Scientist: The binder covers an exposed strand and neighbouring loops and helices on a Peptidase M15A C-terminal domain-containing protein from Spirochaetota.

The target sequence is: MYIITKEEFELNVDSKYFGFDEVKCKNCCNMFWLTEKSKAFLKILNHFRKSVVKKPVRLTNLYRCPSKNQKIGGSKDSAHLEAIAVDMFCDDLSVDELYRKALKSSLFSGLGVYEEGFIHADIKNRNIFWCSTKKHGVEYFKTGEEALKRFLSEREGK

The starting minibinder, 91 residues long, is: MRYRLTVRVRRKRLLERFSAAFRREFPDGPTLKAEPADPDDDDDDPGTALMIIDVPEDDELDAQEFAFEIIKLLRPEDPDAILSIEIVRID

Predicted starting complex, target first:
Amino acid sequence: MYIITKEEFELNVDSKYFGFDEVKCKNCCNMFWLTEKSKAFLKILNHFRKSVVKKPVRLTNLYRCPSKNQKIGGSKDSAHLEAIAVDMFCDDLSVDELYRKALKSSLFSGLGVYEEGFIHADIKNRNIFWCSTKKHGVEYFKTGEEALKRFLSEREGK
Amino acid sequence: MRYRLTVRVRRKRLLERFSAAFRREFPDGPTLKAEPADPDDDDDDPGTALMIIDVPEDDELDAQEFAFEIIKLLRPEDPDAILSIEIVRID
């Protein structure tokens, strides 16, 4: 396990679409948590961008160090603490289109769609699906299709 | 659980200052030990220091949290000096 900076990341991590400045704990420690699992997550995320979305994907955050996670009220079990989760959006897709692509890809075991216009995706082995709206907050579902259906009905005022 | 932390720094000359800063903050805690100098090395070359820690089994804190406490202490001395921390369980 390693806590690394930009120089070490660039020497040791093969990540074509997402550089250190996109995956680090931003506006905090500016470091990355490197494990076999976080390295595998970056490979999965690069594949998702290249072969599933096929358009630029923006990351709002990926790794959150313990201090950052506590400051924003994140769970002690947050997949972001392990650097195996990402919050992302695509300028060329609606948030529901991006969520549907992530869901159909079967690459992720945690998927959330947010009214704020981003999705959460992770590989923390728990198969959990949710949506987040202003009206109801975070709601969990057995399937991603149910989460997406709920999200779309609330956006339409249903 | 016992962990070995290996702190890699940009310049070897920073290790003495970091060891002193760490000892000042944790006088009864573990020691940050610089690795032996290679006689061919420059003080401006990268260097490493070792620390052995014990993390309680109750796991309110893990080795990651402890390593970030080290980073928080040392970065005011030089914000760019720490290149990496390796964390290895040894028991």

Colleague: All structures and binding effects here come from computed models, not measurements. Each mutant is compared with the template, the best design so far.

Scientist: Does Q to M at position 64, in the binder's second helix, make it bind more or less avidly?

Colleague: About equally avidly, by prediction, so the template stays. Methionine keeps glutamine's packing against target W33 and P66, and trades hydrogen bonds to Y63 and the L81 backbone for packing on Y63. The exchange may roughly balance.

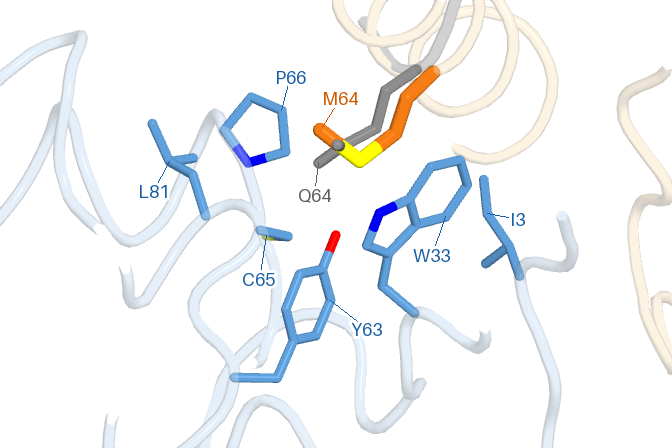
Q to M at position 64, old side chain gray and new orange, with target I3, W33, Y63 and P66 in blue. Dashes in these pictures mark polar contacts in a single prediction; the text counts only contacts that most of the models share.

Scientist: Does I to F at position 71, along that helix, raise, lower or preserve binding?

Colleague: It lowers predicted binding sharply. Isoleucine rests against target I3 and M31, whereas the mutant cannot be placed reliably. The aromatic ring may be too bulky there.

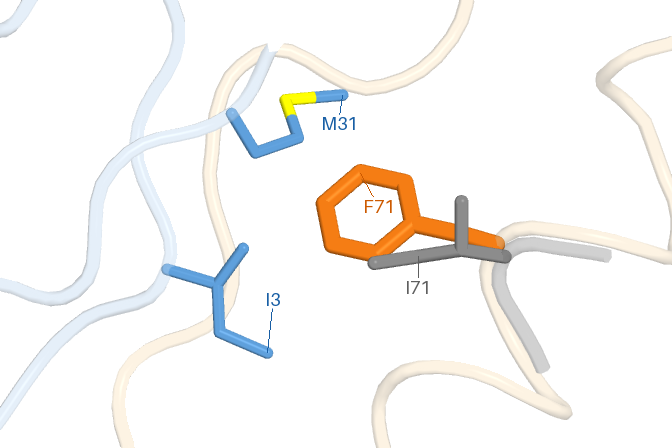
I to F at position 71, with target I3 and M31.

Scientist: Is L to I at position 83, in the binder's fourth strand, worth keeping?

Colleague: Yes, predicted binding improves, and this becomes the template. The backbone hydrogen bonds to target T5 persist, and isoleucine adds packing against E8. Its branching near the backbone may also suit a strand.

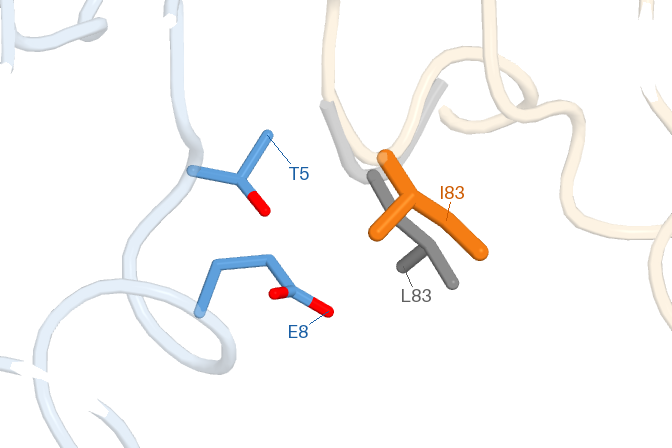
L to I at position 83, with target T5 and E8.

Scientist: Classify the combined effect of E to I at position 65, I to W at 71 and I to L at 83.

Colleague: Predicted binding is greatly decreased. Position 65 loses a salt bridge to target K76, 71 loses target I3, and 83 loses target E8, although binder R8 regains a salt bridge there. No single loss can take the blame.

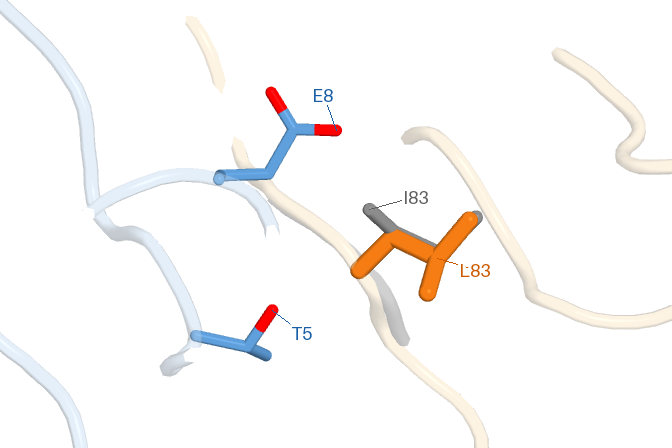
I to L at position 83, with target T5 and E8.

Scientist: Evaluate Y to W at position 3, in the first strand, with I to V at 71 and I to L at loop position 82.

Colleague: Modelled affinity decreases. Position 3 still touches target M1, and leucine sits more firmly against target M31, but the shorter valine no longer reaches target I3. That loss may outweigh new packing elsewhere.

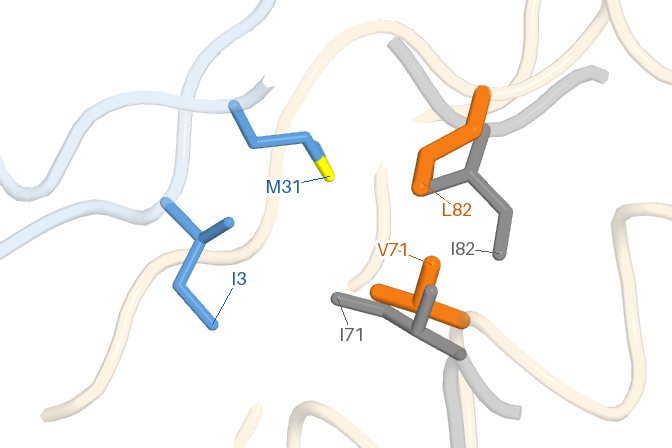
I to V at position 71 and I to L at 82, with target I3 and M31.

Scientist: Your verdict on S to A at position 84, in the fourth strand: tighter, looser or the same?

Colleague: About the same in the predictions, so serine stays. It packs against target I4, while alanine only grazes I3, I4 and E8, suggesting that the hydroxyl contributes little.

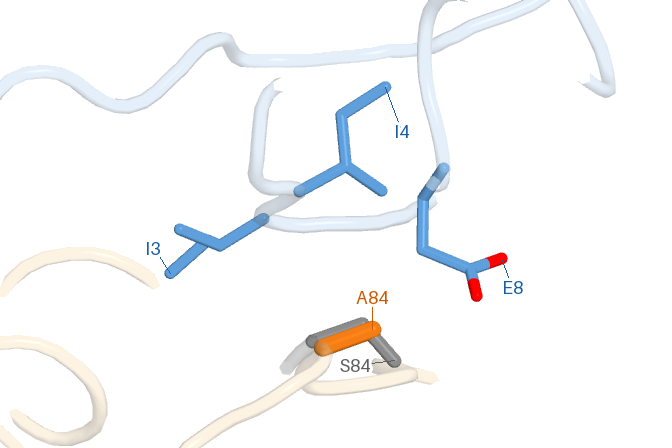
S to A at position 84, with target I3, I4 and E8.

Scientist: With E to K at position 60, F to L at 68 and E to I at 86, is binding more or less avid?

Colleague: Far less avid, as modelled, with no dependable bound arrangement. In the template's second helix, E60 touches target M1, and F68 spans target I3, C29, Y63, C65 and P66. Binder E86 hydrogen-bonds to target Y2. Losing the ring's broad coverage is one plausible cause.

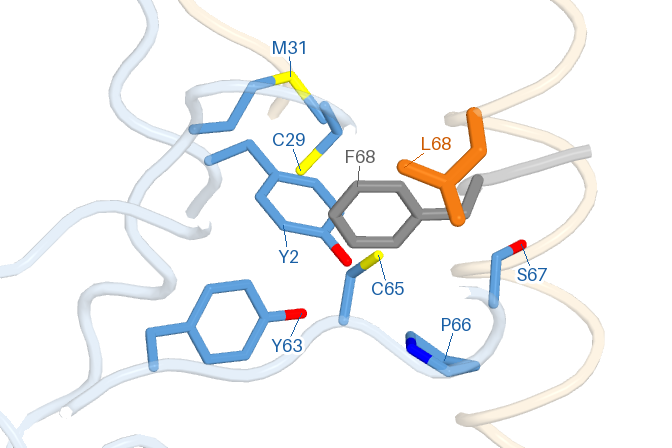
F to L at position 68, with target C29, Y63, C65 and P66.

Scientist: Do F to Q at position 68, I to K at 83 and I to E at 85 raise, lower or preserve binding?

Colleague: They lower predicted binding greatly, and the binder's placement becomes uncertain. Polar side chains replace the ring and the isoleucines that pack on target E8 and I3, probably removing too much nonpolar surface.

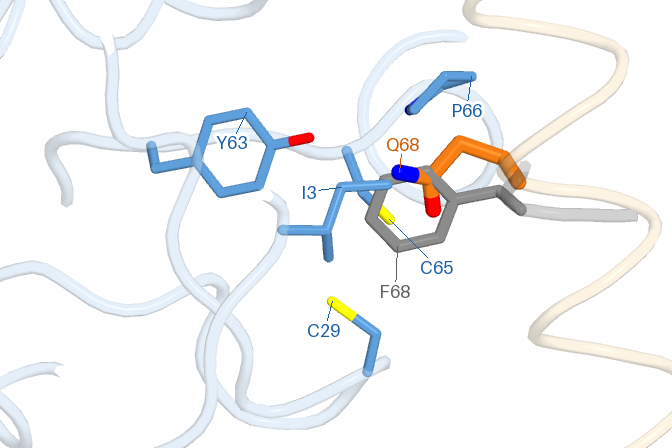
F to Q at position 68, overlaid on the earlier design's pose, with target I3, C29, Y63, C65 and P66.

Scientist: Would R to K at loop position 10, E to N at 60 and E to S at 65 be worth adopting?

Colleague: No, expected binding declines. Positions 10 and 65 lose their salt bridges to target E7 and K76, and position 60 leaves target M1 and merely brushes K76. The missing charge pairs may explain it.

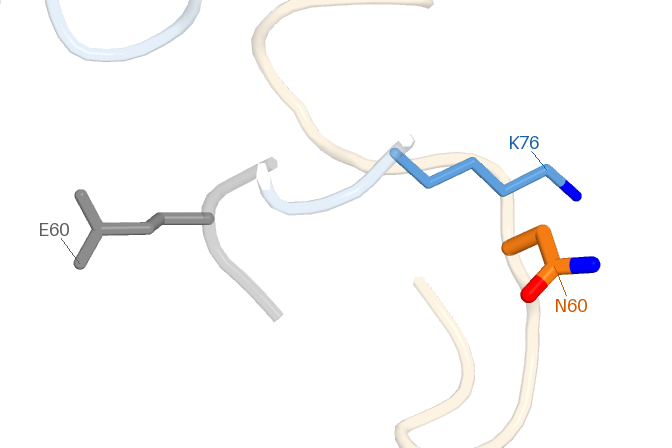
E to N at position 60, with target K76 and the old binder overlaid on the new pose.

Scientist: How would you classify Q to N at position 64, P to R at 76 and I to V at 85?

Colleague: Predicted binding is increased, and all three enter the template. Asparagine keeps only the contact with target W33, and position 76, in the second helix, makes no lasting contact either way. Valine preserves backbone pairing and packing with target I3, which binder I87 now also touches. These contacts do not clearly explain the gain.

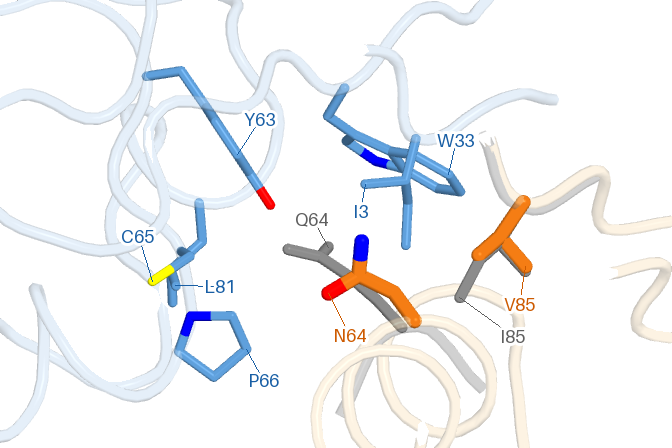
Q to N at position 64 and I to V at 85, with target I3, W33, Y63 and P66.

Scientist: What happens to affinity with F to H at position 68, K to H at 72 and R to Q at 75, all in the second helix?

Colleague: Computed affinity increases, making this the template. Binder H68 keeps most of the ring's packing and adds a hydrogen bond to target Y63. Where lysine only skims target S67, H72 hydrogen-bonds to it and packs against it and C29. Binder Q75 retains the bond to the target's C29 backbone, shifting its packing from M31 to C29. Rings that both pack and hydrogen-bond may suit this partly polar patch, though no change is tested alone.

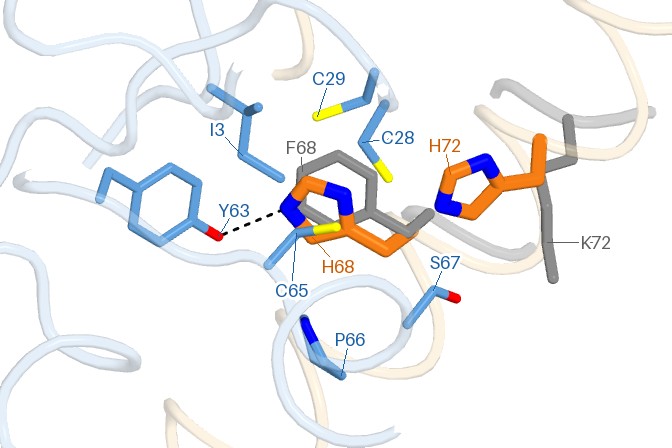
F to H at position 68 and K to H at 72, with target C29, Y63, P66 and S67.

Scientist: Tighter, looser or the same for L to D at position 14, in the first helix, N to R at 64 and Q to D at 75?

Colleague: Much looser, by prediction. Position 14 stays off the interface, and arginine adds a hydrogen bond to the target's L81 backbone. However, position 75 loses target C29, and binder H72 loses its bond to target S67. Aspartate at 75 is shorter and lacks glutamine's hydrogen-bond donor, which may contribute.

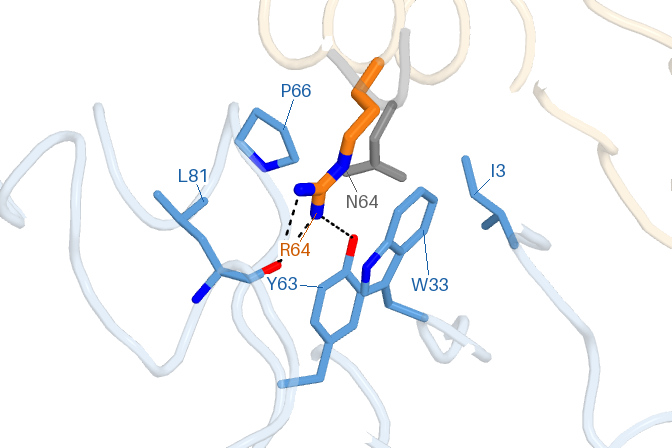
N to R at position 64, with target W33, Y63 and L81.

Scientist: Does a mutant with L to M at position 61, I to A at 71 and E to K at 86 bind more or less avidly?

Colleague: Far less avidly, the models suggest. Methionine, in the second helix, adds target L81 to leucine's contacts with W33 and E82. But alanine loses target I3, and lysine loses the hydrogen bond to target Y2. Either loss could matter.

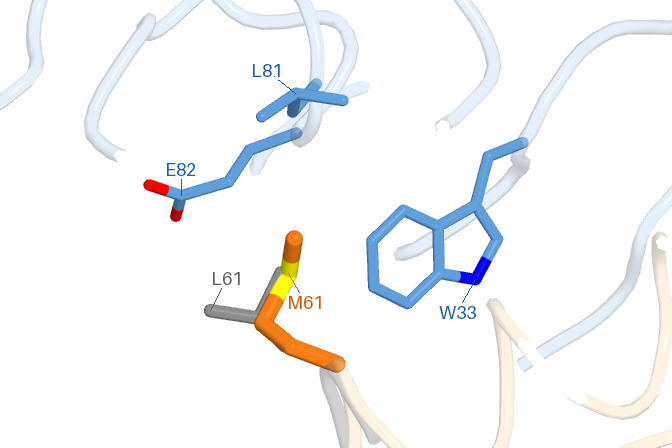
L to M at position 61, with target W33, L81 and E82.

Scientist: Does N to E at position 64 alone raise, lower or preserve binding?

Colleague: It lowers predicted binding greatly. Glutamate keeps target W33 and Y63 and adds P66, while binder L61 and Q75 lose packing on target W33 and C29, respectively. Since similarly sized glutamine and methionine are tolerated in the starting design, charge may be the problem.

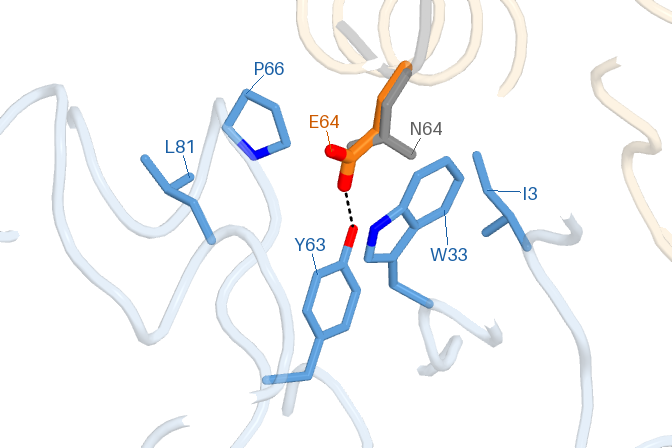
N to E at position 64, with target W33, Y63 and P66.

Scientist: Are Q to L at position 75, I to L at 83 and V to S at 85 worth keeping?

Colleague: No, predicted binding falls steeply, and no trustworthy complex emerges. Leucine's side chain cannot replace glutamine's hydrogen bond to target C29, and serine offers target I3 less nonpolar surface. The strand that pairs with target I3 and T5 may also become less stable.

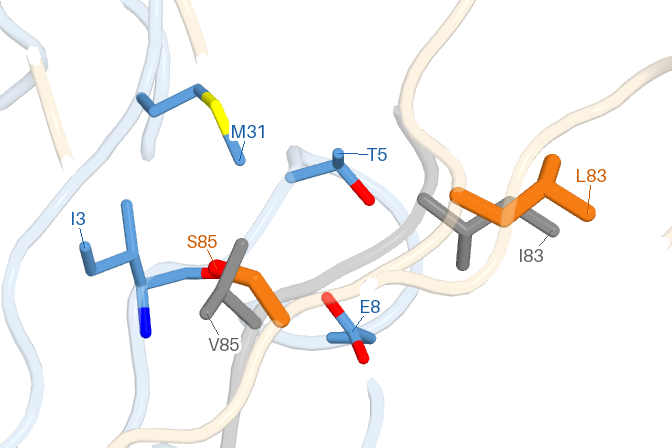
I to L at position 83 and V to S at 85, with target I3, T5, E8 and M31.

Scientist: Which design comes out best overall?

Colleague: The one carrying N64, H68, H72, Q75, R76, I83 and V85. Its interface is confidently modelled, and its predicted binding is far better than the starting design's.

Its sequence is: MRYRLTVRVRRKRLLERFSAAFRREFPDGPTLKAEPADPDDDDDDPGTALMIIDVPEDDELDANEFAHEIIHLLQREDPDAIISVEIVRID

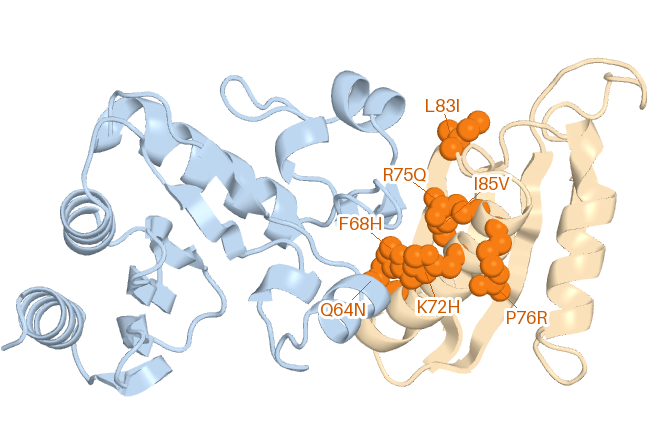
The final complex, target pale blue and binder pale orange, with side chains that differ from the start as orange spheres.

Scientist: So what does this target want from a binder?

Colleague: The predictions favor a strand whose positions 83, 85 and 87 pair with the backbone of target T5, I3 and M1, carrying branched nonpolar residues such as isoleucine or valine. Binder E86 hydrogen-bonds to target Y2, and binder R10 pairs with target E7.

On the helix, they favor isoleucine at 71 against target I3 and M31, a ring at 68, a neutral residue at 64 beside target W33, and a hydrogen-bond donor at 75 for target C29. Histidines at 68 and 72 with glutamine at 75 fare best as a set.

The clearest things to avoid are phenylalanine at 71 and glutamate at 64. Combined changes also argue, less directly, against other sizes at 71, polar residues at 85 and removing the salt bridges.